# Changing a minibinder against an archaeal JAB domain protein

The starting design was a helical minibinder of 63 residues. Its target was a JAB domain-containing protein from Archaeoglobales, and the sequence used may represent just one domain of it.

Target: MTSNFCVVLPEEIVEDMWRTHVSAKDFDRELGFALCDVNGKILRGSICEGDECRIPGEKIEFCLVGKTIGFFHSHIDSEPVPSLQDLEYGYSTGIRFECIAGLGDWDEEIVCYDLSVAKDELERIDKILDEIENIRDKYGIRSPMDILSMGFERYLKYKEEVEPLEHELDRVYERALEKLIAEGSCEI

Starting binder: RRLTPEEIPQALRIIDDALAAFLAELEAARGDREAVRQVKRSAKWRYPDARDLARLVRDDLRQ

Co-folded model of the target and the binder:
């Protein structure tokens, strides 16, 4: 059952979420903002775009005061379900709630997820991503151009090493989403 | 930067392999709506190298 986070969101924040989603679709830009807890009162941070929303060391800039407890962002042409990157961002920054606007089965929806219900899965995702990054470092892959310069035989050896981790990551991600959708979500 | 004549075939091969793998997963999930959803969700993270290379090829063609 959900944490009732959707019930405690102020109407003006919900209105800001919808306006931000409309703007994101109109301008074809991924937009979002932090959710801030100031002594039990929920406020929002400034609207951010793309990678600006995902710079870990700057989440305090999105909340002038208080504690960053969550993040809202818009999925322009996809469902309101967290991507792998959304989950990794939430885990690495320590936020509890992810709210996502997107295209549901019938209409645009905003769905909030309590990341704490999939804490073990998020931790495992983070560790697998670290292992994949270590393998990429071993093969000298820092940009797409490094993949081209290594030659196809060496690329295949790299893929052989990462493929089991990629399959595990896929299974853990699927399991995380199952938990979040079934046990940790609420619709606004 | 521009891709060399040697780099282009390798990029295309990596892209083609990724596309073939993705299409094979979709075909395996055919008829199971939730399985298809999961294949699509996984695809967003699973092929970053092929996606990056496709972007590089596209940009090279636009020069």
């Amino acid at each position: 059952m959900t944490s009732n986070f959707c019930v405690v969101l102020p109407e003006e924040i919900v209105e800001d979420m919808w306006r931000t989603h409309v703007s994101a679709k109109d301008f074809d830009r991924e937009l979002g903002f932090a959710l801030c807890d100031v002594n039990g009162k929920i406020l929002r941070g400034s609207i951010c775009e793309g990678d600006e929303c995902r710079i870990p060391g700057e989440k305090i800039e999105f909340c002038l005061v208080g504690k960053t407890i969550g993040f809202f962002h818009s999925h322009i042409d996809s469902e309101p379900v967290p991507s792998l990157q959304d989950l990794e961002y939430g885990y690495s920054t320590g936020i509890r709630f992810e709210c996502i606007a997107g295209l549901g089965d019938w209409d645009e929806e905003i769905v909030c997820y309590d990341l704490s219900v999939a804490k073990d899965e998020l931790e495992r995702i983070d560790k697998i991503l670290d292992e994949i990054e270590n393998i990429r470092d071993k093969y000298g892959i820092r940009s797409p151009m490094d993949i081209l310069s290594m030659g196809f035989e060496r690329y295949l050896k790299y893929k052989e090493e990462v493929e089991p981790l990629e399959h595990e990551l896929d299974r853990v991600y699927e399991r995380a989403l199952e938990k979040l959708i079934a046990e940790g979500s609420c619709e606004i | 930067r521009r891709l060399t004549p040697e780099e282009i075939p390798q990029a295309l091969r990596i892209i083609d392999d990724a596309l073939a793998a993705f299409l094979a997963e979709l075909e395996a999930a055919r008829g199971d709506r939730e399985a298809v959803r999961q294949v699509k969700r996984s695809a967003k993270w699973r092929y970053p190298d092929a996606r990056d290379l496709a972007r590089l090829v596209r940009d090279d063609l636009r020069q």

All structures and shifts in binding described here were computed, not observed in an experiment.

The binder sat across two neighboring surfaces. Its opening loop and helices 1 and 3 covered a largely hydrophobic patch that included target Pro144, Met145, Ile147, Leu148 and Phe152, with binder Asp49 forming a salt bridge to target Arg136. Helix 2 lay along a more acidic surface. There, binder Arg37 and Arg41 paired with target Asp105 and Glu79, while binder Trp45 rested against target Leu84 and the helix carrying Asp170.

Each step changed the best design so far, called the reference.

## Step 1: Ala11 to Leu, Ile14 to Leu and Asp17 to Lys

Together, these helix 1 changes were predicted to impair binding severely. Binder Ile14 had rested against target Phe152 and Tyr155, while Ala11 and Asp17 only grazed the hydrophobic patch. The variant could not be placed reliably on the target. Extra bulk or different branching may have spoiled the fit, but no single change could be blamed. The starting design remained the reference.

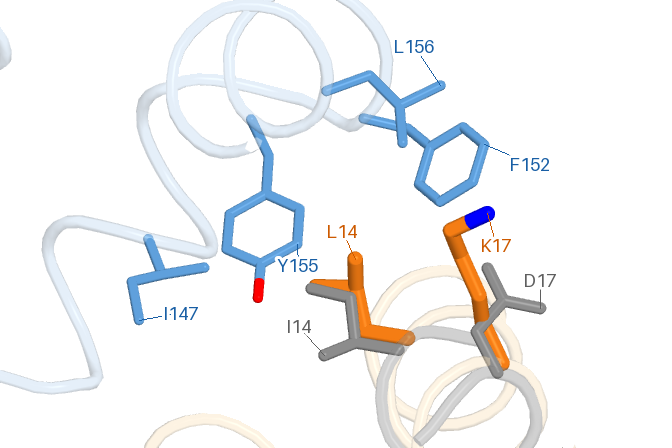
Ile14 to Leu and Asp17 to Lys near target Phe152 and Tyr155, with old side chains in gray, new ones in orange and target residues in blue. The close-ups each come from a single predicted structure, whose polar contacts are dashed; a bond that most other predictions lack is treated as absent in the text.

## Step 2: Trp45 to Asn

Replacing Trp45 with Asn in helix 2 was computed to be unfavorable. The large indole had touched target Leu84, Glu166, Leu169, Asp170 and Tyr173. Asn made a hydrogen bond to Asp170 but no longer reached Glu166 or Leu169. New polar contacts also appeared elsewhere, apparently without making up for the lost ring, and the change was dropped.

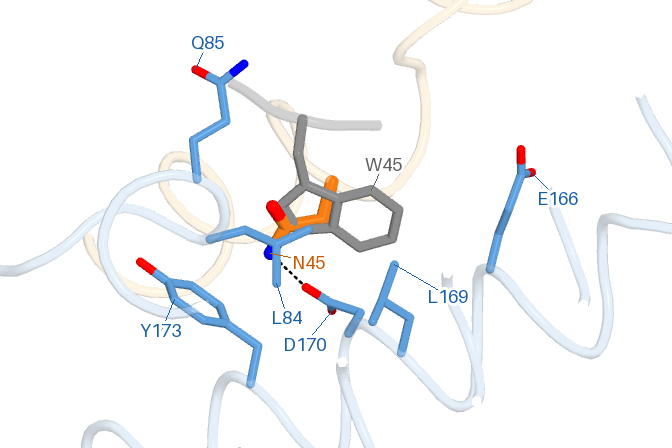
Trp45 to Asn among target Leu84, Glu166, Leu169, Asp170 and Tyr173.

## Step 3: Leu3 to Glu

With Glu in place of Leu3, the design ranked lower and was set aside. This leucine, in the binder's opening loop, had leaned on target Met145, whereas Glu merely brushed target Leu148. A carboxylate is costly to remove from water, which probably made it a poor partner for these greasy side chains.

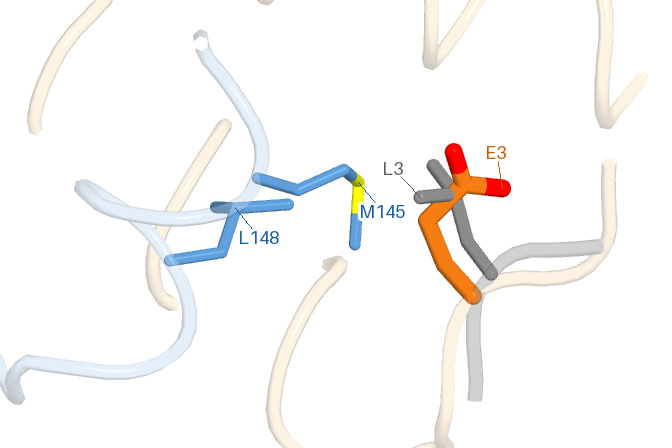
Leu3 to Glu beside target Met145 and Leu148.

## Step 4: Arg37 to Lys and Ser42 to Arg

This pair of helix 2 changes outperformed the starting design in silico. Binder Lys37 preserved the salt bridge to target Asp105. Ser42 had hydrogen-bonded to target Asp170, and Arg42 lay against that residue instead, while binder Arg46 lost its hydrogen bond to target His167. Added positive charge facing an acidic surface was a plausible benefit, though neither change was tested alone. Both were carried into the new reference.

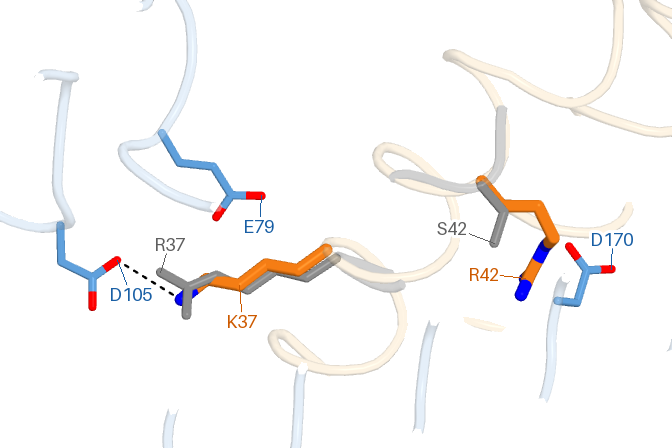
Ser42 to Arg and Arg37 to Lys with target Glu79, Asp105 and Asp170.

## Step 5: Arg41 to Leu, Asp49 to Arg and Asp52 to Phe

The modelled interface deteriorated sharply with these changes to helices 2 and 3, and none was kept. Binder Arg41 and Asp49 had formed salt bridges with target Glu79 and Arg136, and Asp52 had touched target Pro144. No dependable bound arrangement emerged. Leu cannot form a salt bridge, and Arg49 would have faced another arginine, so disrupted charge pairing was a likely contributor.

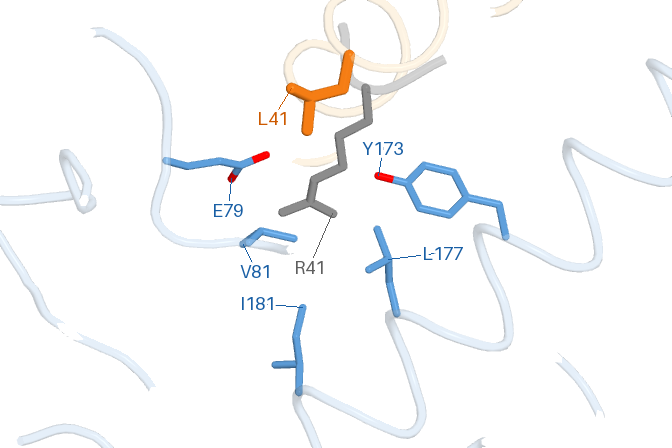
Arg41 to Leu near target Glu79 and Leu177, with the variant overlaid on the reference pose.

## Step 6: Arg33 to Leu and Arg41 to Glu

Exchanging these two helix 2 arginines was computed to be strongly unfavorable. In the reference, binder Arg33 paired with target Asp105, but Leu33 found no lasting partner. Binder Arg41 had paired with target Glu79 and lain along Leu177; Glu41 gave up both and touched target Tyr173. Losing salt bridges while bringing an acid to an acidic surface probably explained the result. The reference stood.

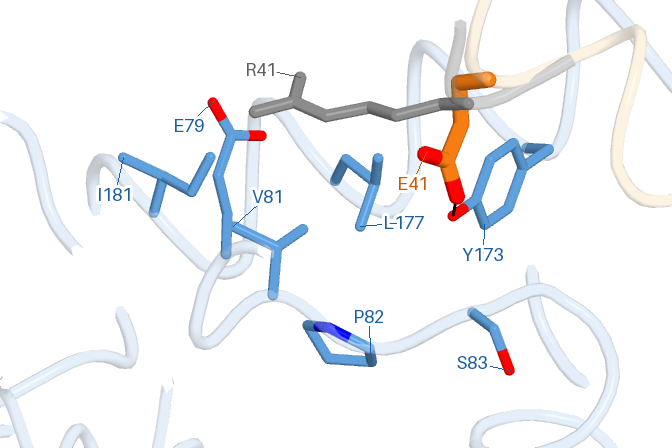
Arg41 to Glu with target Glu79, Tyr173 and Leu177.

## Step 7: Ala11 to Arg, Arg41 to Pro and Leu53 to Met

This variant, changed in every helix, ranked far lower and was discarded. Its position on the target was too uncertain to read contacts from. Proline could not replace the bridge from binder Arg41 to target Glu79, and it tends to disrupt helices. The other changes may also have mattered, since binder Ala11 had been close to target Leu148, and Leu53 had nestled against target Pro144 and Leu148.

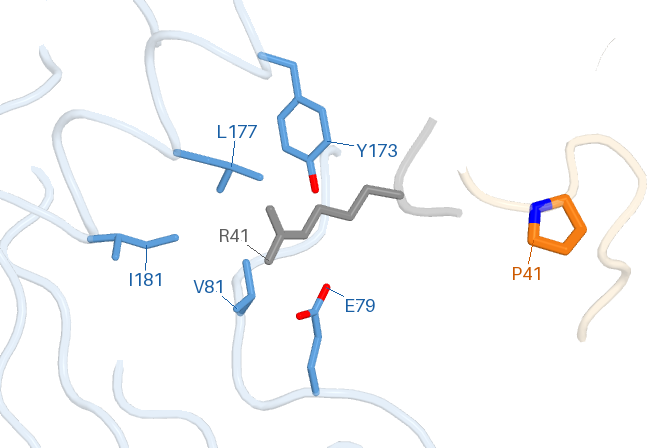
Arg41 to Pro, superimposed on the reference pose, near target Glu79 and Leu177.

## Step 8: Glu7 to Arg and Leu56 to Asn

These changes in helices 1 and 3 were predicted to impair binding greatly, so the reference was retained. Binder Arg7 still touched target Leu148, as Glu had, and added a hydrogen bond to target Ser149. At binder position 56, contact moved from target Pro144 to Met145. Farther away, binder Arg46 traded its salt bridge with target Asp170 for a hydrogen bond to His167. Losing the leucine may have hurt, but the contacts did not clearly explain so large a drop.

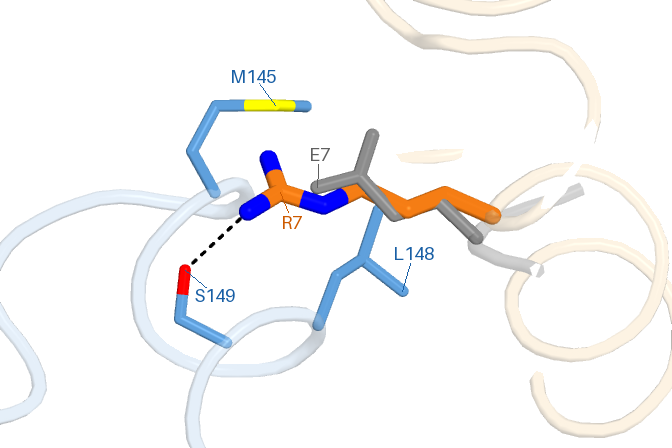
Glu7 to Arg beside target Met145, Leu148 and Ser149.

## Step 9: Leu53 to Lys

On its own, Leu53 to Lys underperformed by a wide margin in silico and was not adopted. The helix 3 leucine had fitted against target Pro144 and Leu148, and with lysine there the binder had no convincing placement. The simplest reading was that this nonpolar contact could not readily accommodate a charge.

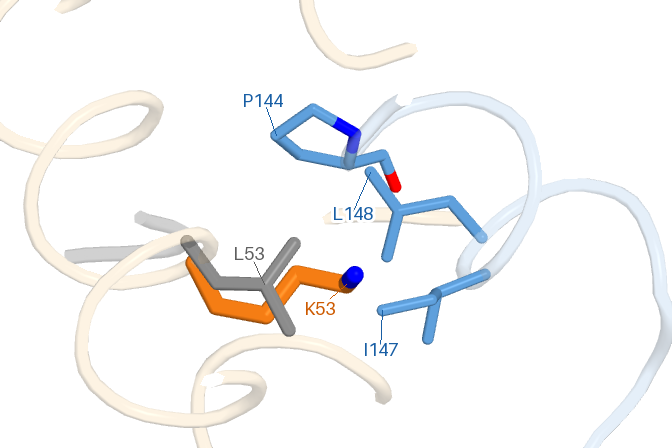
Leu53 to Lys, overlaid on the reference pose, with target Pro144, Ile147 and Leu148.

## Step 10: Arg41 to His

Histidine at binder position 41 ranked far below the reference, which stayed in place. It touched target Val81 but reproduced neither the salt bridge to Glu79 nor the contact with Leu177. Histidine is shorter than arginine and mostly neutral, so it probably lacked both reach and charge. A new salt bridge from binder Arg42 to target Glu174 evidently did not compensate.

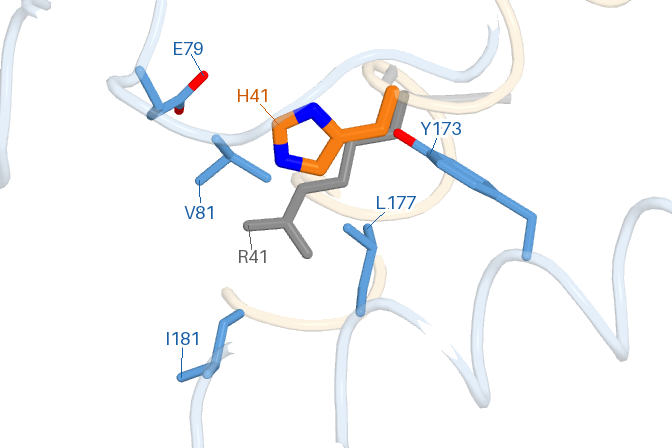
Arg41 to His near target Glu79, Val81 and Leu177.

## Step 11: Arg41 to Phe

Phenylalanine at the same position was computed to be highly unfavorable. Its ring settled against target Val81, Ser83 and Tyr173, but the links to Glu79 and Leu177 were again missing. Together with the histidine result, this suggested that packing nearby could not substitute for a long, positively charged side chain. The binder kept Arg41.

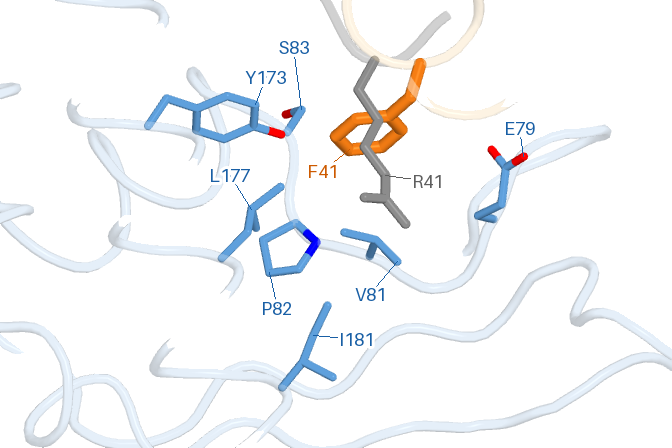
Arg41 to Phe among target Glu79, Val81, Ser83 and Tyr173.

## Step 12: Gln10 to Lys and Arg42 to Glu

With these two changes the modelled interface deteriorated, and neither went forward. In helix 1, binder Gln10 had hydrogen-bonded to the backbone of target Ile147, and Lys10 bonded to that of Leu148 instead. In helix 2, Glu42 placed a negative charge close to target Asp170 and Glu174. That repulsion seemed the likelier cause, although the step did not separate the two changes.

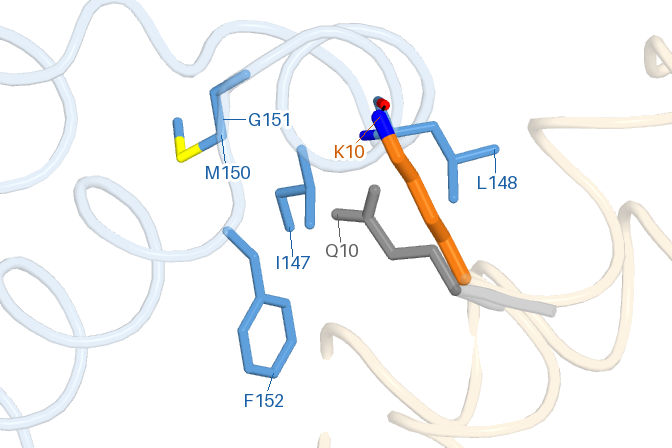
Gln10 to Lys beside target Ile147, Leu148 and Phe152.

## Step 13: Arg42 to Val and Asp49 to Asn

Removing these two charges was predicted to impair binding heavily, leaving the reference as it was. Binder Val42 still touched target Asp170. Asn49, though similar in shape to Asp, lost the salt bridge to target Arg136 and only skimmed the surface. Binder Gln10, Arg41 and Trp45 also lost contacts, suggesting that the disturbance spread across both surfaces.

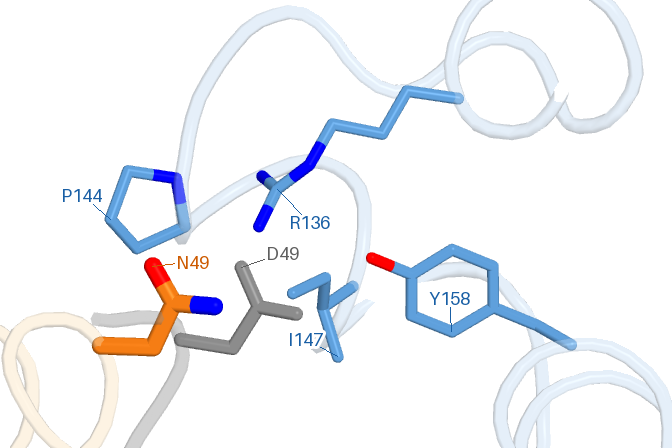
Asp49 to Asn with target Arg136, Pro144 and Ile147.

## Step 14: Gln38 to Arg, Asp49 to Ser and Leu53 to Lys

This combination underperformed in silico and was dropped. Binder Arg38 touched target Glu174 as Gln had, but Ser49 and Lys53 made no consistent contact, abandoning target Arg136 and the adjoining hydrophobic residues. Helix 1 also rearranged its contacts. The penalty was smaller than for Leu53 to Lys alone, perhaps because a shifted pose let the lysine stay in water. The effects of changes need not simply add up.

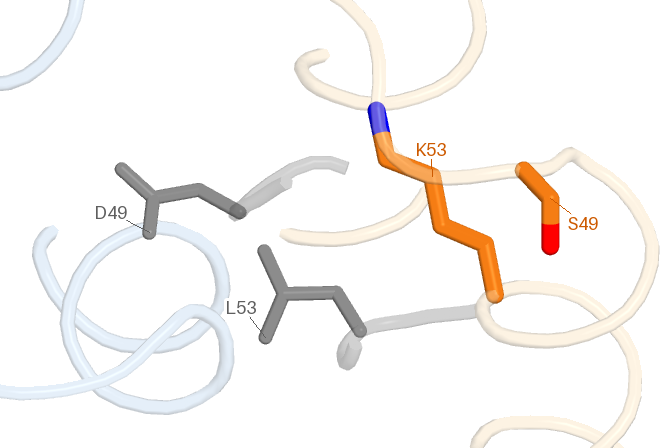
Asp49 to Ser and Leu53 to Lys, with the reference binder overlaid on the new pose and no target residue near enough to draw.

## Step 15: Trp45 to Tyr

Changing Trp45 to Tyr was predicted to improve binding. The binder's new ring stayed against target Leu84, Leu169 and Tyr173, and the residue now hydrogen-bonded to target Asp170. Contact with target Glu166 was lost, as was a hydrogen bond from binder Lys44 to target Ser78. Asn45 had also bonded to Asp170 yet ranked lower, so the advantage probably lay in combining that bond with aromatic packing. This variant became the reference.

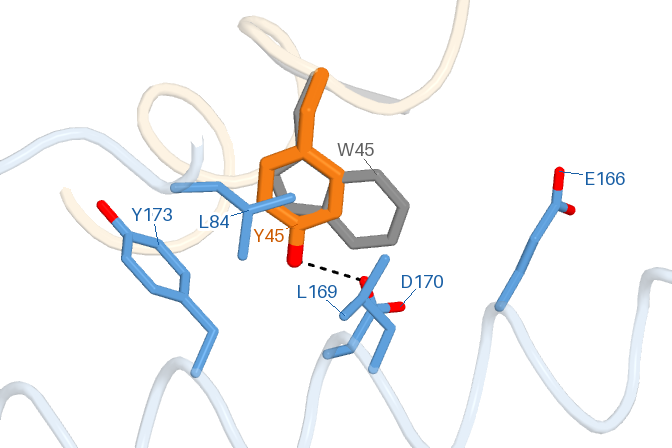
Trp45 to Tyr among target Leu84, Leu169, Asp170 and Tyr173.

## Step 16: Pro9 to Ala, Gln10 to Asp and Gln38 to Lys

These three changes ranked higher than the reference and were kept. Binder position 9 had no regular target contact before or after. Asp10 lost the hydrogen bond Gln had made to the backbone of target Ile147 and only grazed Leu148 and Phe152. Lys38 sat loosely near target Glu174 and Glu178. Elsewhere, binder Lys44 regained its bond to target Ser78, and binder Asp49 gained packing and a hydrogen bond with target Tyr155.

Contacts at the changed positions did not explain the gain. Alanine may have steadied helix 1, or lysine may have complemented the acidic surface.

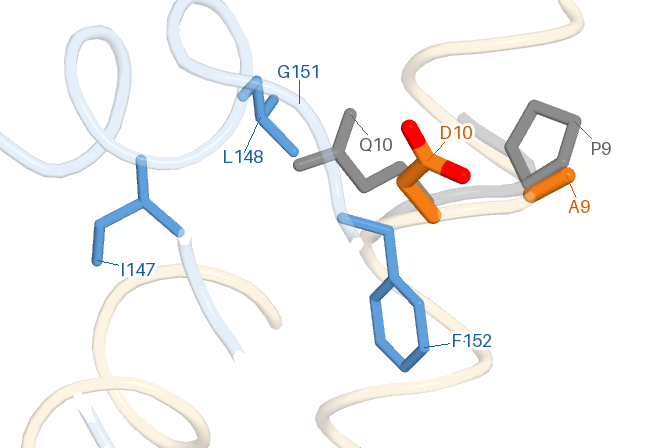
Gln10 to Asp and Pro9 to Ala near target Ile147, Leu148 and Phe152.

## The resulting design

The best design came from step 16 and ranked far higher than the start, with a confidently predicted interface. It carried Pro9 to Ala, Gln10 to Asp, Arg37 to Lys, Gln38 to Lys, Ser42 to Arg and Trp45 to Tyr.

Final binder: RRLTPEEIADALRIIDDALAAFLAELEAARGDREAVKKVKRRAKYRYPDARDLARLVRDDLRQ

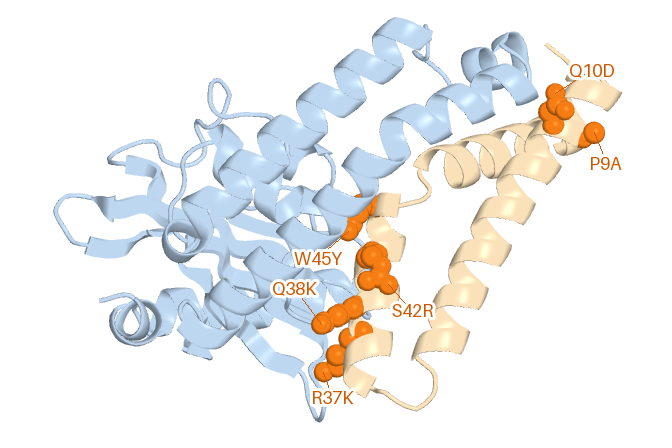
The final complex, with the target in pale blue, the binder in pale orange and side chains that differ from the start as orange spheres.

## What this target wants from a binder

Along the acidic surface, the predictions favored a positively charged helix 2. The clearest case was binder Arg41, reaching target Glu79 and Leu177: every variant that replaced it ranked far lower. Basic residues at binder positions 33 and 37 paired with target Asp105, and those at 42 and 46 with target Glu174 and Asp170, though none was tested alone. At position 45 the preferred side chain was Tyr, an aromatic that could also hydrogen-bond to target Asp170.

On the hydrophobic patch, the predictions favored keeping binder Leu3 and Leu53 against target Met145, Pro144 and Leu148. Combined changes gave less direct support for the binder's nonpolar Ile14 and Leu56, and for Asp49 opposite target Arg136. The modelled results argued against putting charges at positions 3 and 53, shrinking position 45 to a small polar residue, or turning acids on helix 2 toward the target's own.